User: An aspartate on ClpS, the ATP-dependent Clp protease adapter from Campylobacteraceae, sits between a methionine and a phenylalanine and meets two helices of my minibinder. How does the binder hold this site?
Target: MAFQNESQTKTKIFIPKIYRVILLNDDVTTMDFVVMILMEIFEKTRDEAINIMLHIHKNGSGICGSYIKEIAETKKDEVKMLAKKANFPLVCEIEEE
Starting binder: DSMSRRDRYYKRYFNEFLEFMKEKSPESYEKAKEKIEELPEGLSPEEKFLGFMKRLLEEKDEDSEKILDLFAEFAAYRLRNR

Computed backbone of the complex, before any changes:
């Protein structure tokens, strides 16, 4: 694992916490943009991305994936960067599972 | 009137997708129109678009698959031309 602690002992076993990455619905971000985010950043298939987009729209939010903290934070930052470039107010959050 | 504003957005958005589809595949456009006509009556524009997309995912026939591919292509096109 990229964040495994190697400085203290080699016999310790760390079970990293898992974080879910969540997209929030809003009235400006287009549905096609959300589908592209899900396919490109979260590696969803076309059908998975469209299903998650529909879920986000219906329920106000949806889970994009679950990752160790460093990866979840990276995914959140990637969404923020693309949303900013596209001038969308799309909110992406992470939360511990 | 919040319903009117939301209705205008979805009607415009759905029409933009349909026009993109018509340019890329007139056959897929005609099939999409047939599937839209099969939706329940009385749906708002929002319910129509969402119901249409959900139905495509559920049907999995060749026409639905082509239309879904065109939606992904539409999304990529819009991202490139933003």
């Amino acid at each position: 694992m990229a964040f495994q602690n190697e400085s203290q002992t080699k016999t310790k076993i760390f079970i990293p916490k898992i974080y879910r990455v969540i997209l929030l619905n809003d009235d400006v971000t287009t549905m096609d943009f959300v589908v592209m985010i899900l396919m490109e950043i979260f590696e969803k298939t076309r059908d998975e991305a469209i299903n998650i987009m529909l879920h986000i729209h219906k329920n106000g939010s949806g889970i994009c994936g679950s990752y160790i903290k460093e990866i979840a934070e990276t995914k959140k930052d990637e969404v923020k960067m693309l949303a900013k470039k596209a001038n969308f107010p799309l909110v992406c959050e992470i939360e511990e599972e | 009137d919040s319903m009117s504003r939301r209705d205008r957005y979805y009607k415009r958005y759905f029409n933009e997708f349909l026009e993109f589809m018509k340019e890329k595949s007139p056959e897929s456009y005609e099939k999409a129109k047939e599937k839209i006509e099969e939706l329940p009556e009385g749906l708002s524009p929002e319910e129509k678009f969402l119901g249409f997309m959900k139905r495509l995912l559920e049907e999995k026939d060749e026409d639905s698959e082509k239309i879904l591919d065109l939606f992904a292509e539409f999304a990529a096109y819009r991202l490139r031309n933003r």

Advisor: That is the target's Asp32, met by the binder's Tyr13 on helix 1 and Phe71, Ala75 and Arg78 on helix 4. Helix 3 lies along the target's Ile50, Leu54 and His57. All structures and binding effects here are computed, not measured, and may be mistaken.

User: Take the best design so far as the parent each time. What do the binder edits Y9R and L50I do?

Advisor: Predicted affinity increases, so this variant becomes the parent. Tyr9 only grazes the target's Thr30, whereas Arg9 hydrogen-bonds to the backbone of its Asp27. Leu50 rests on the target's His57, and its branched replacement reaches Met31 and Leu54 too. Either edit could account for the gain.

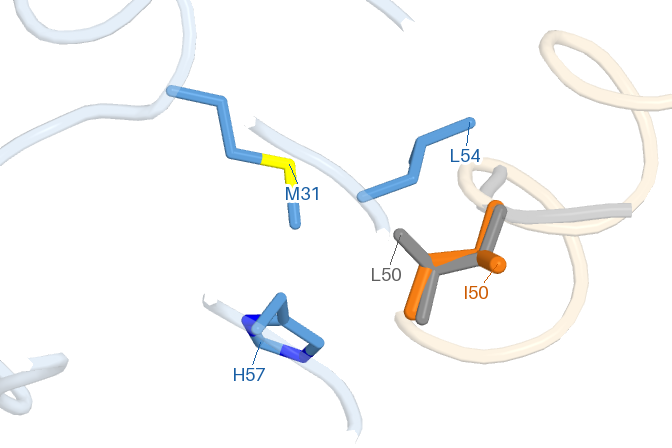
L50I beside the target's Met31, Leu54 and His57, with the old side chain gray, the new one orange and target residues blue. These views use one predicted model apiece and draw its polar contacts as dashes; only those that persist from model to model count as bonds in the text.

User: What about R6E with F71D?

Advisor: That is a large predicted loss, with no reliable binding arrangement. In the parent, Arg6 pairs with the target's Asp27, and Phe71 covers its Asp32, Val35 and Ile50. Both edits would put acid near acid, which may repel.

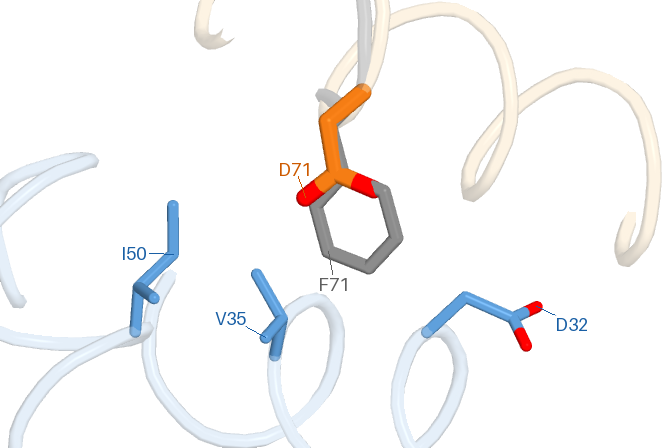
F71D laid onto the parent's pose, near the target's Asp32, Val35 and Ile50.

User: And E46A with A72K?

Advisor: It comes out behind in the prediction. The binder's Lys72 lies against the target's Met39 and Arg46, where alanine made little contact, but Ala46 loses glutamate's hydrogen bond to the target's His57. That loss, or placing lysine beside arginine, could be the cost.

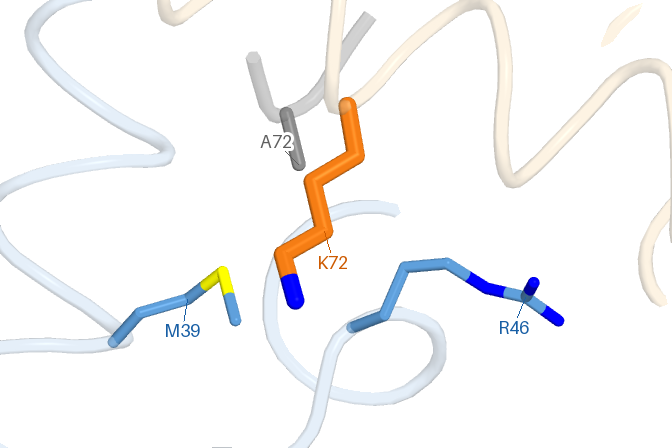
A72K beside the target's Met39 and Arg46.

User: How do E46K and R78D fare?

Advisor: The pair is predicted to be very harmful. The binder's Lys46 still hydrogen-bonds to the target's His57, now through that residue's backbone. Asp78, however, replaces a salt bridge to the target's Asp32 with a like charge, the likelier problem.

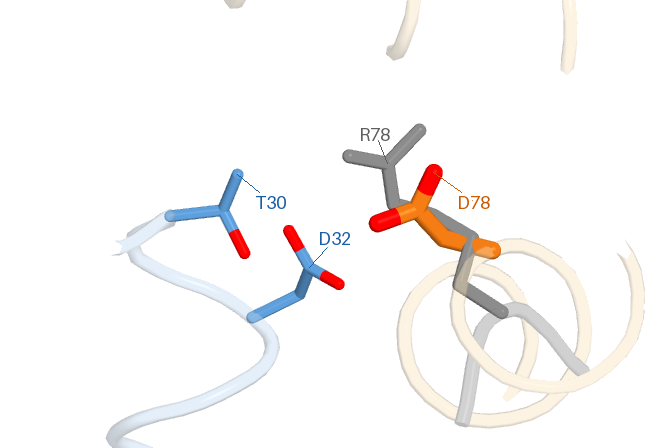
R78D near the target's Thr30 and Asp32.

User: Suppose I make K60F and A75D.

Advisor: Predicted affinity decreases sharply, and the binder finds no dependable placement. Phenylalanine cannot keep Lys60's salt bridge to the target's Asp47. Ala75 sits against the target's Asp32 and Met36, probably a poor place for a negative charge.

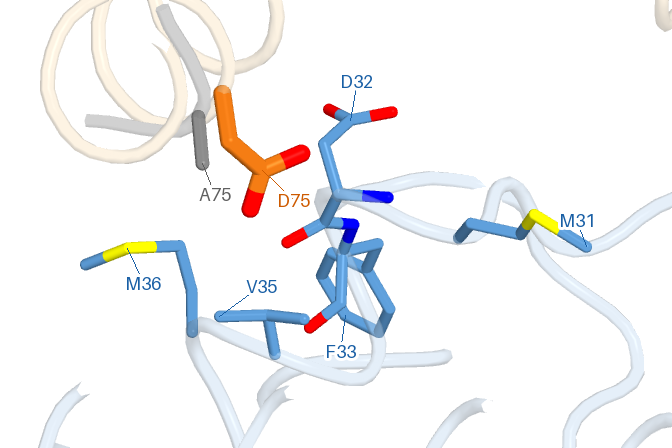
A75D laid onto the parent's pose, among the target's Met31, Asp32, Phe33, Val35 and Met36.

User: What happens with E46S and R78G?

Advisor: The variant is a much poorer predicted binder. Ser46 makes no lasting target contact, and Gly78 has no side chain to pair with the target's Asp32. The binder's Tyr13 also loses a hydrogen bond to that aspartate. Glycine may loosen the helix as well.

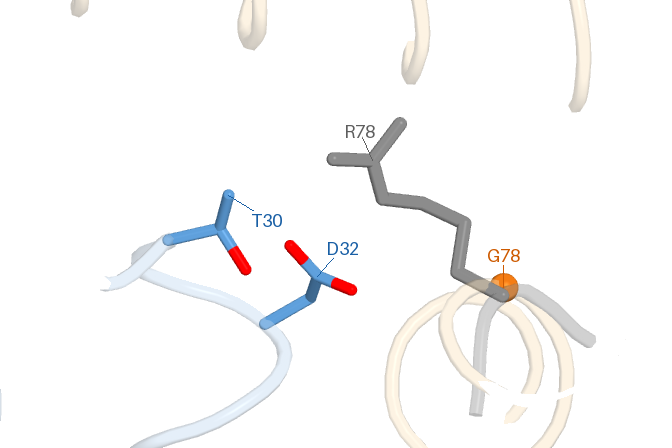
R78G near the target's Thr30 and Asp32.

User: And Y13I plus F49R?

Advisor: They bring a large predicted loss. Tyr13 hydrogen-bonds to both the side chain and backbone of the target's Asp32, while isoleucine, lacking a hydroxyl, just brushes it. Arg49 gives up phenylalanine's contact with the target's Met31. Both changes plausibly matter.

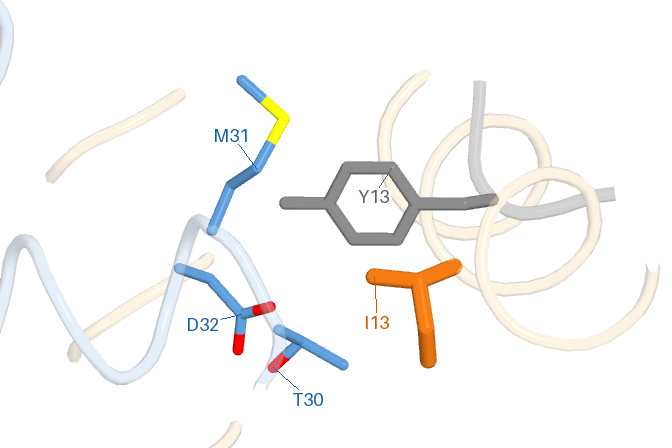
Y13I near the target's Thr30, Met31 and Asp32.

User: What about Y10V with L68D?

Advisor: This falls far behind in the prediction, and its placement is too uncertain to read contacts from. The parent's Tyr10 leans on the target's Met31, and Leu68 on its Arg46. Valine may be too short, and aspartate would trade nonpolar contact for charge near the target's Asp47.

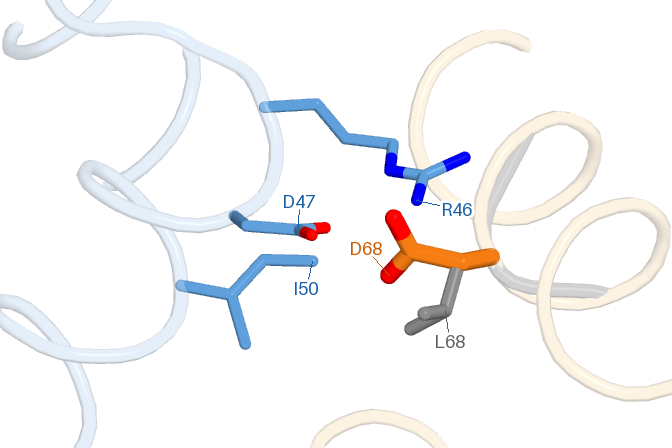
L68D laid onto the parent's pose, near the target's Arg46, Asp47 and Ile50.

User: How about I50V and R78A?

Advisor: Together they are predicted to be very harmful. The binder's Val50, a carbon shorter, keeps the target's Leu54 but loses Met31 and His57. Ala78 hardly reaches the target's Asp32, so the salt bridge goes too. Their shares cannot be separated.

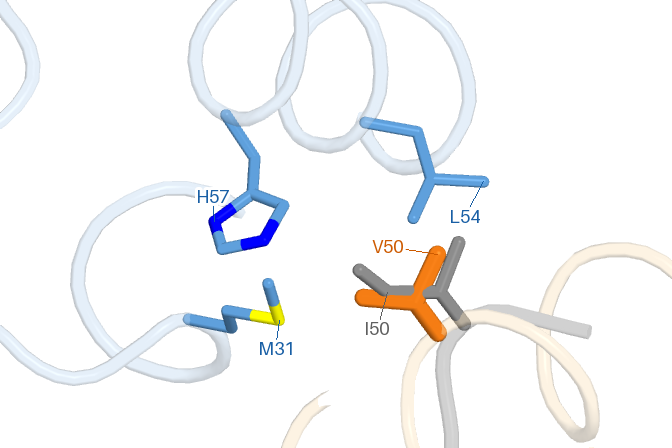
I50V beside the target's Met31, Leu54 and His57.

User: And Y10R with K60Y?

Advisor: Predicted affinity decreases greatly. Arg10 leaves the target's Met31 and hydrogen-bonds to the backbone of its Asp26, while Tyr60 cannot replace lysine's salt bridge to the target's Asp47. The new bond apparently fails to repay these losses.

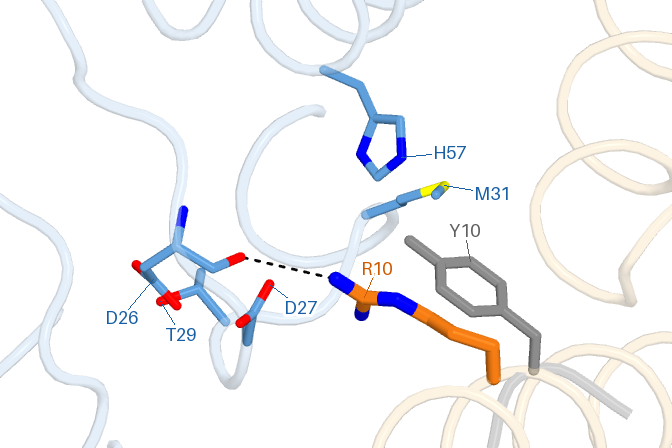
Y10R among the target's Asp26, Asp27, Thr29, Met31 and His57.

User: What do K54E and F71Y do?

Advisor: They make a better predicted binder, which becomes the parent. The binder's Lys54 faces a like charge in the target's Lys58, and Glu54 turns that into a salt bridge. Tyr71 loses the target's Val35 but stays against its Asp32 and Ile50, adding a hydrogen bond to the Asp32 backbone. Both edits could contribute.

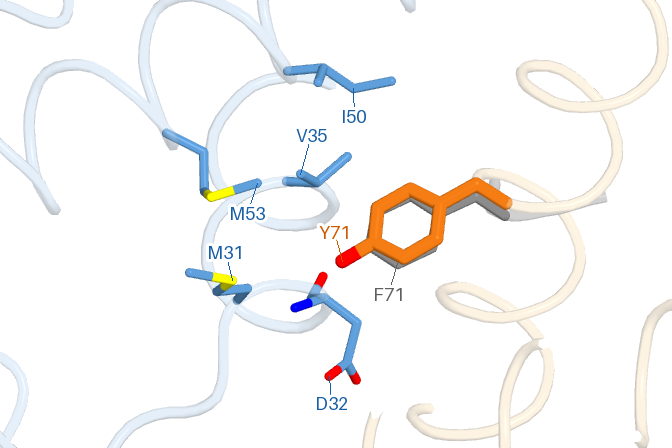
F71Y among the target's Met31, Asp32, Val35, Ile50 and Met53.

User: What about I50F and E54W?

Advisor: The predicted loss is large. The binder's Phe50 keeps the target's Leu54 and His57 but misses Met31. Trp54 lies on the target's Asn51 and Leu54, giving up the bridge to Lys58. The binder's Glu46 and Tyr71 lose hydrogen bonds too, suggesting that the added bulk shifts the fit.

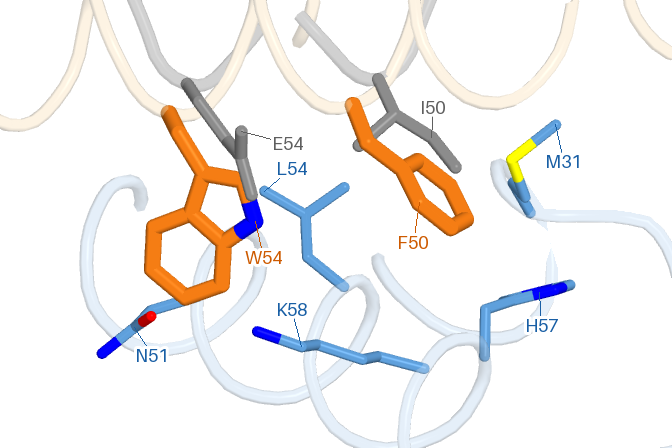
I50F and E54W near the target's Met31, Asn51, Leu54, His57 and Lys58.

User: And L68A with Y71H?

Advisor: That variant comes out far behind in the prediction. Ala68 still touches the target's Arg46, as leucine does. His71 loses tyrosine's contacts with the target's Asp32 and only skims its Val35 and Ile50, so the smaller ring seems the likelier cause.

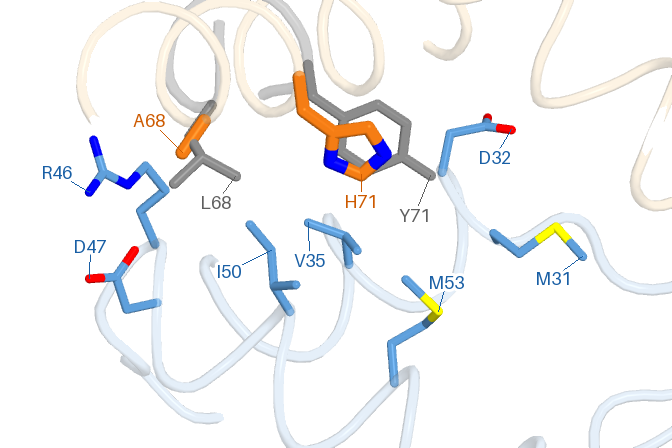
Y71H and L68A near the target's Met31, Asp32, Val35, Arg46, Asp47, Ile50 and Met53.

User: How do E46D and R78E fare?

Advisor: Predicted affinity decreases steeply. The binder's shorter Asp46 drops the hydrogen bond to the target's His57. Glu78 still touches the target's Asp32, but with a like charge in place of the salt bridge, so contact alone seems insufficient.

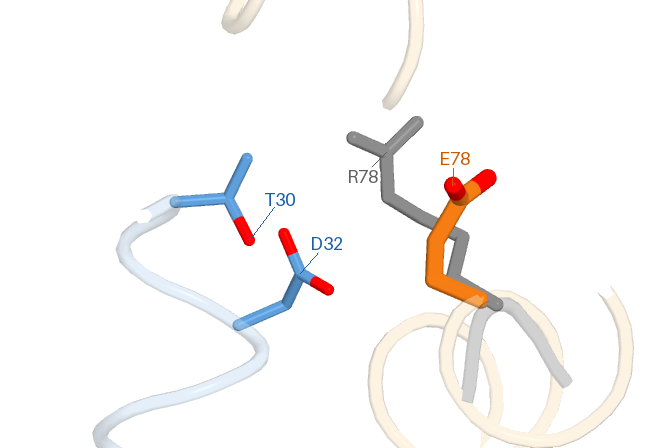
R78E near the target's Thr30 and Asp32.

User: What about E54D and R82Q?

Advisor: They are predicted to be harmless, with no clear gain, so the parent stays. Asp54 preserves the salt bridge to the target's Lys58. Gln82 gives up arginine's hydrogen bond to the target's Ala86 backbone and close contact with Phe88, suggesting that this end of the binder contributes little.

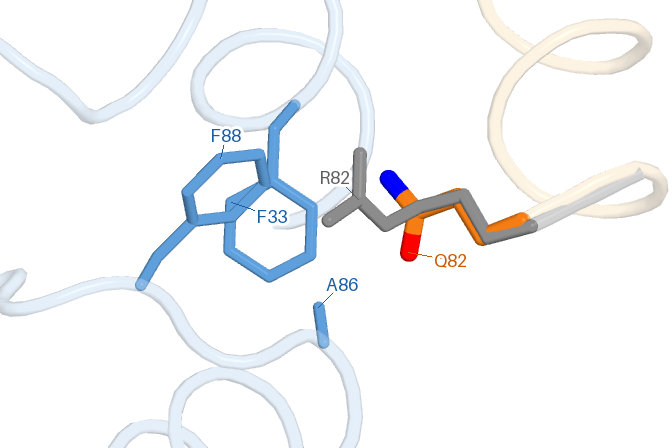
R82Q near the target's Phe33, Ala86 and Phe88.

User: And Y13L with L57K?

Advisor: This is a poorer predicted binder. Leu13 touches the target's Thr30 instead of Met31 and Asp32, losing tyrosine's hydrogen bonds. Lys57 leaves the target's Asp47 and Ile50 for Asn51, forming no salt bridge. Either could explain the decline.

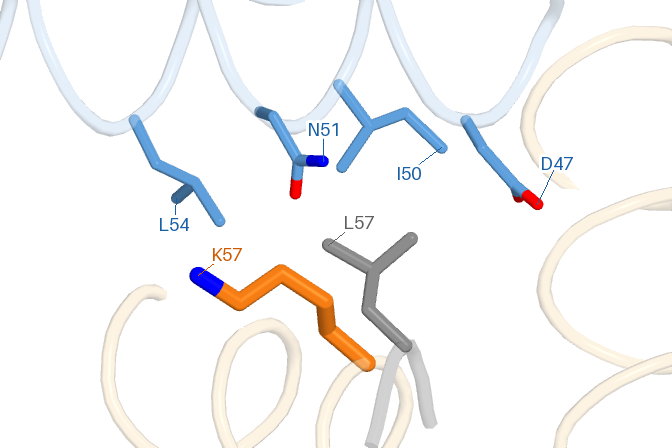
L57K near the target's Asp47, Ile50, Asn51 and Leu54.

User: What do L57D and A76F do?

Advisor: They are predicted to be harmful. Phe76 extends alanine's contact with the target's Met36 to Met39 and Glu40, but Asp57 lacks leucine's snug fit against the target's Asp47 and Ile50. The binder's Tyr71 also slips off the target's Ile50, so that patch may be too exposed.

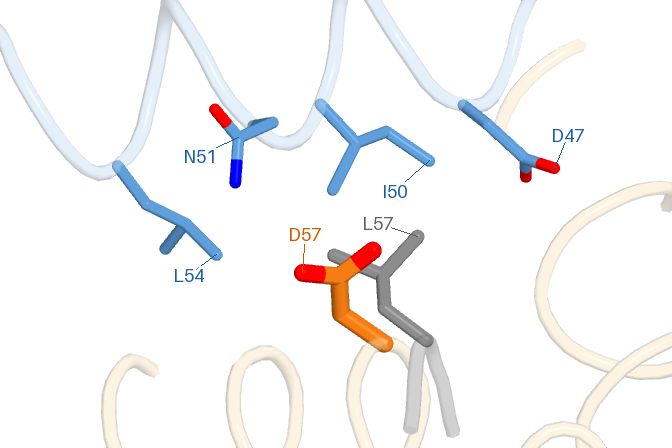
L57D near the target's Asp47, Ile50, Asn51 and Leu54.

User: Which design is best overall?

Advisor: The parent carrying Y9R, L50I, K54E and F71Y. It is a far better predicted binder than the start, with a confidently modelled interface.
Final binder: DSMSRRDRRYKRYFNEFLEFMKEKSPESYEKAKEKIEELPEGLSPEEKFIGFMERLLEEKDEDSEKILDLYAEFAAYRLRNR

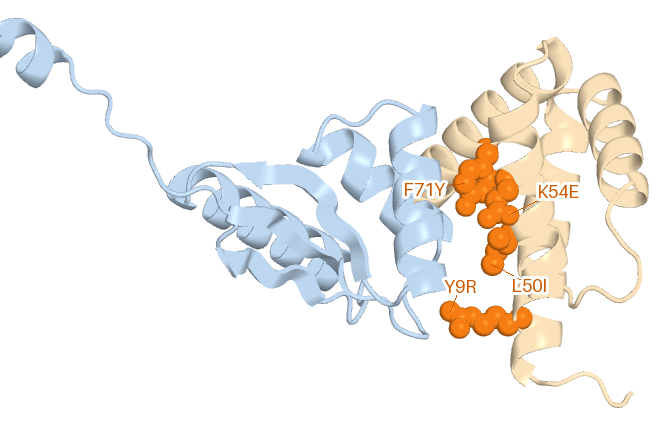
The final complex, with the target pale blue, the binder pale orange and side chains that differ from the start as orange spheres.

User: What does this target want from a binder?

Advisor: The edits come in pairs, so single-position preferences are inferences. Around the target's Asp32, the predictions favor the binder's Tyr13 and Tyr71 for hydrogen bonds, Arg78 for a salt bridge, and a small, uncharged Ala75. They favor covering the target's Met31 with the binder's Tyr10, Phe49 and Ile50, and its Asp47 and Ile50 with the binder's Leu57.

At the edges, they favor the binder's Arg6 and Arg9 by the target's Asp27, Glu46 by its His57, Lys60 by its Asp47, and either acid at binder position 54 opposite its Lys58. The binder's Leu68, Glu65 and Asp69 meet the target's Arg46, though the latter two are untested, and binder position 82 appears tolerant.

The predictions argue against acids at binder positions 71, 75 and 78, against losing the rings at 10 and 13, and against shrinking or enlarging the isoleucine at 50.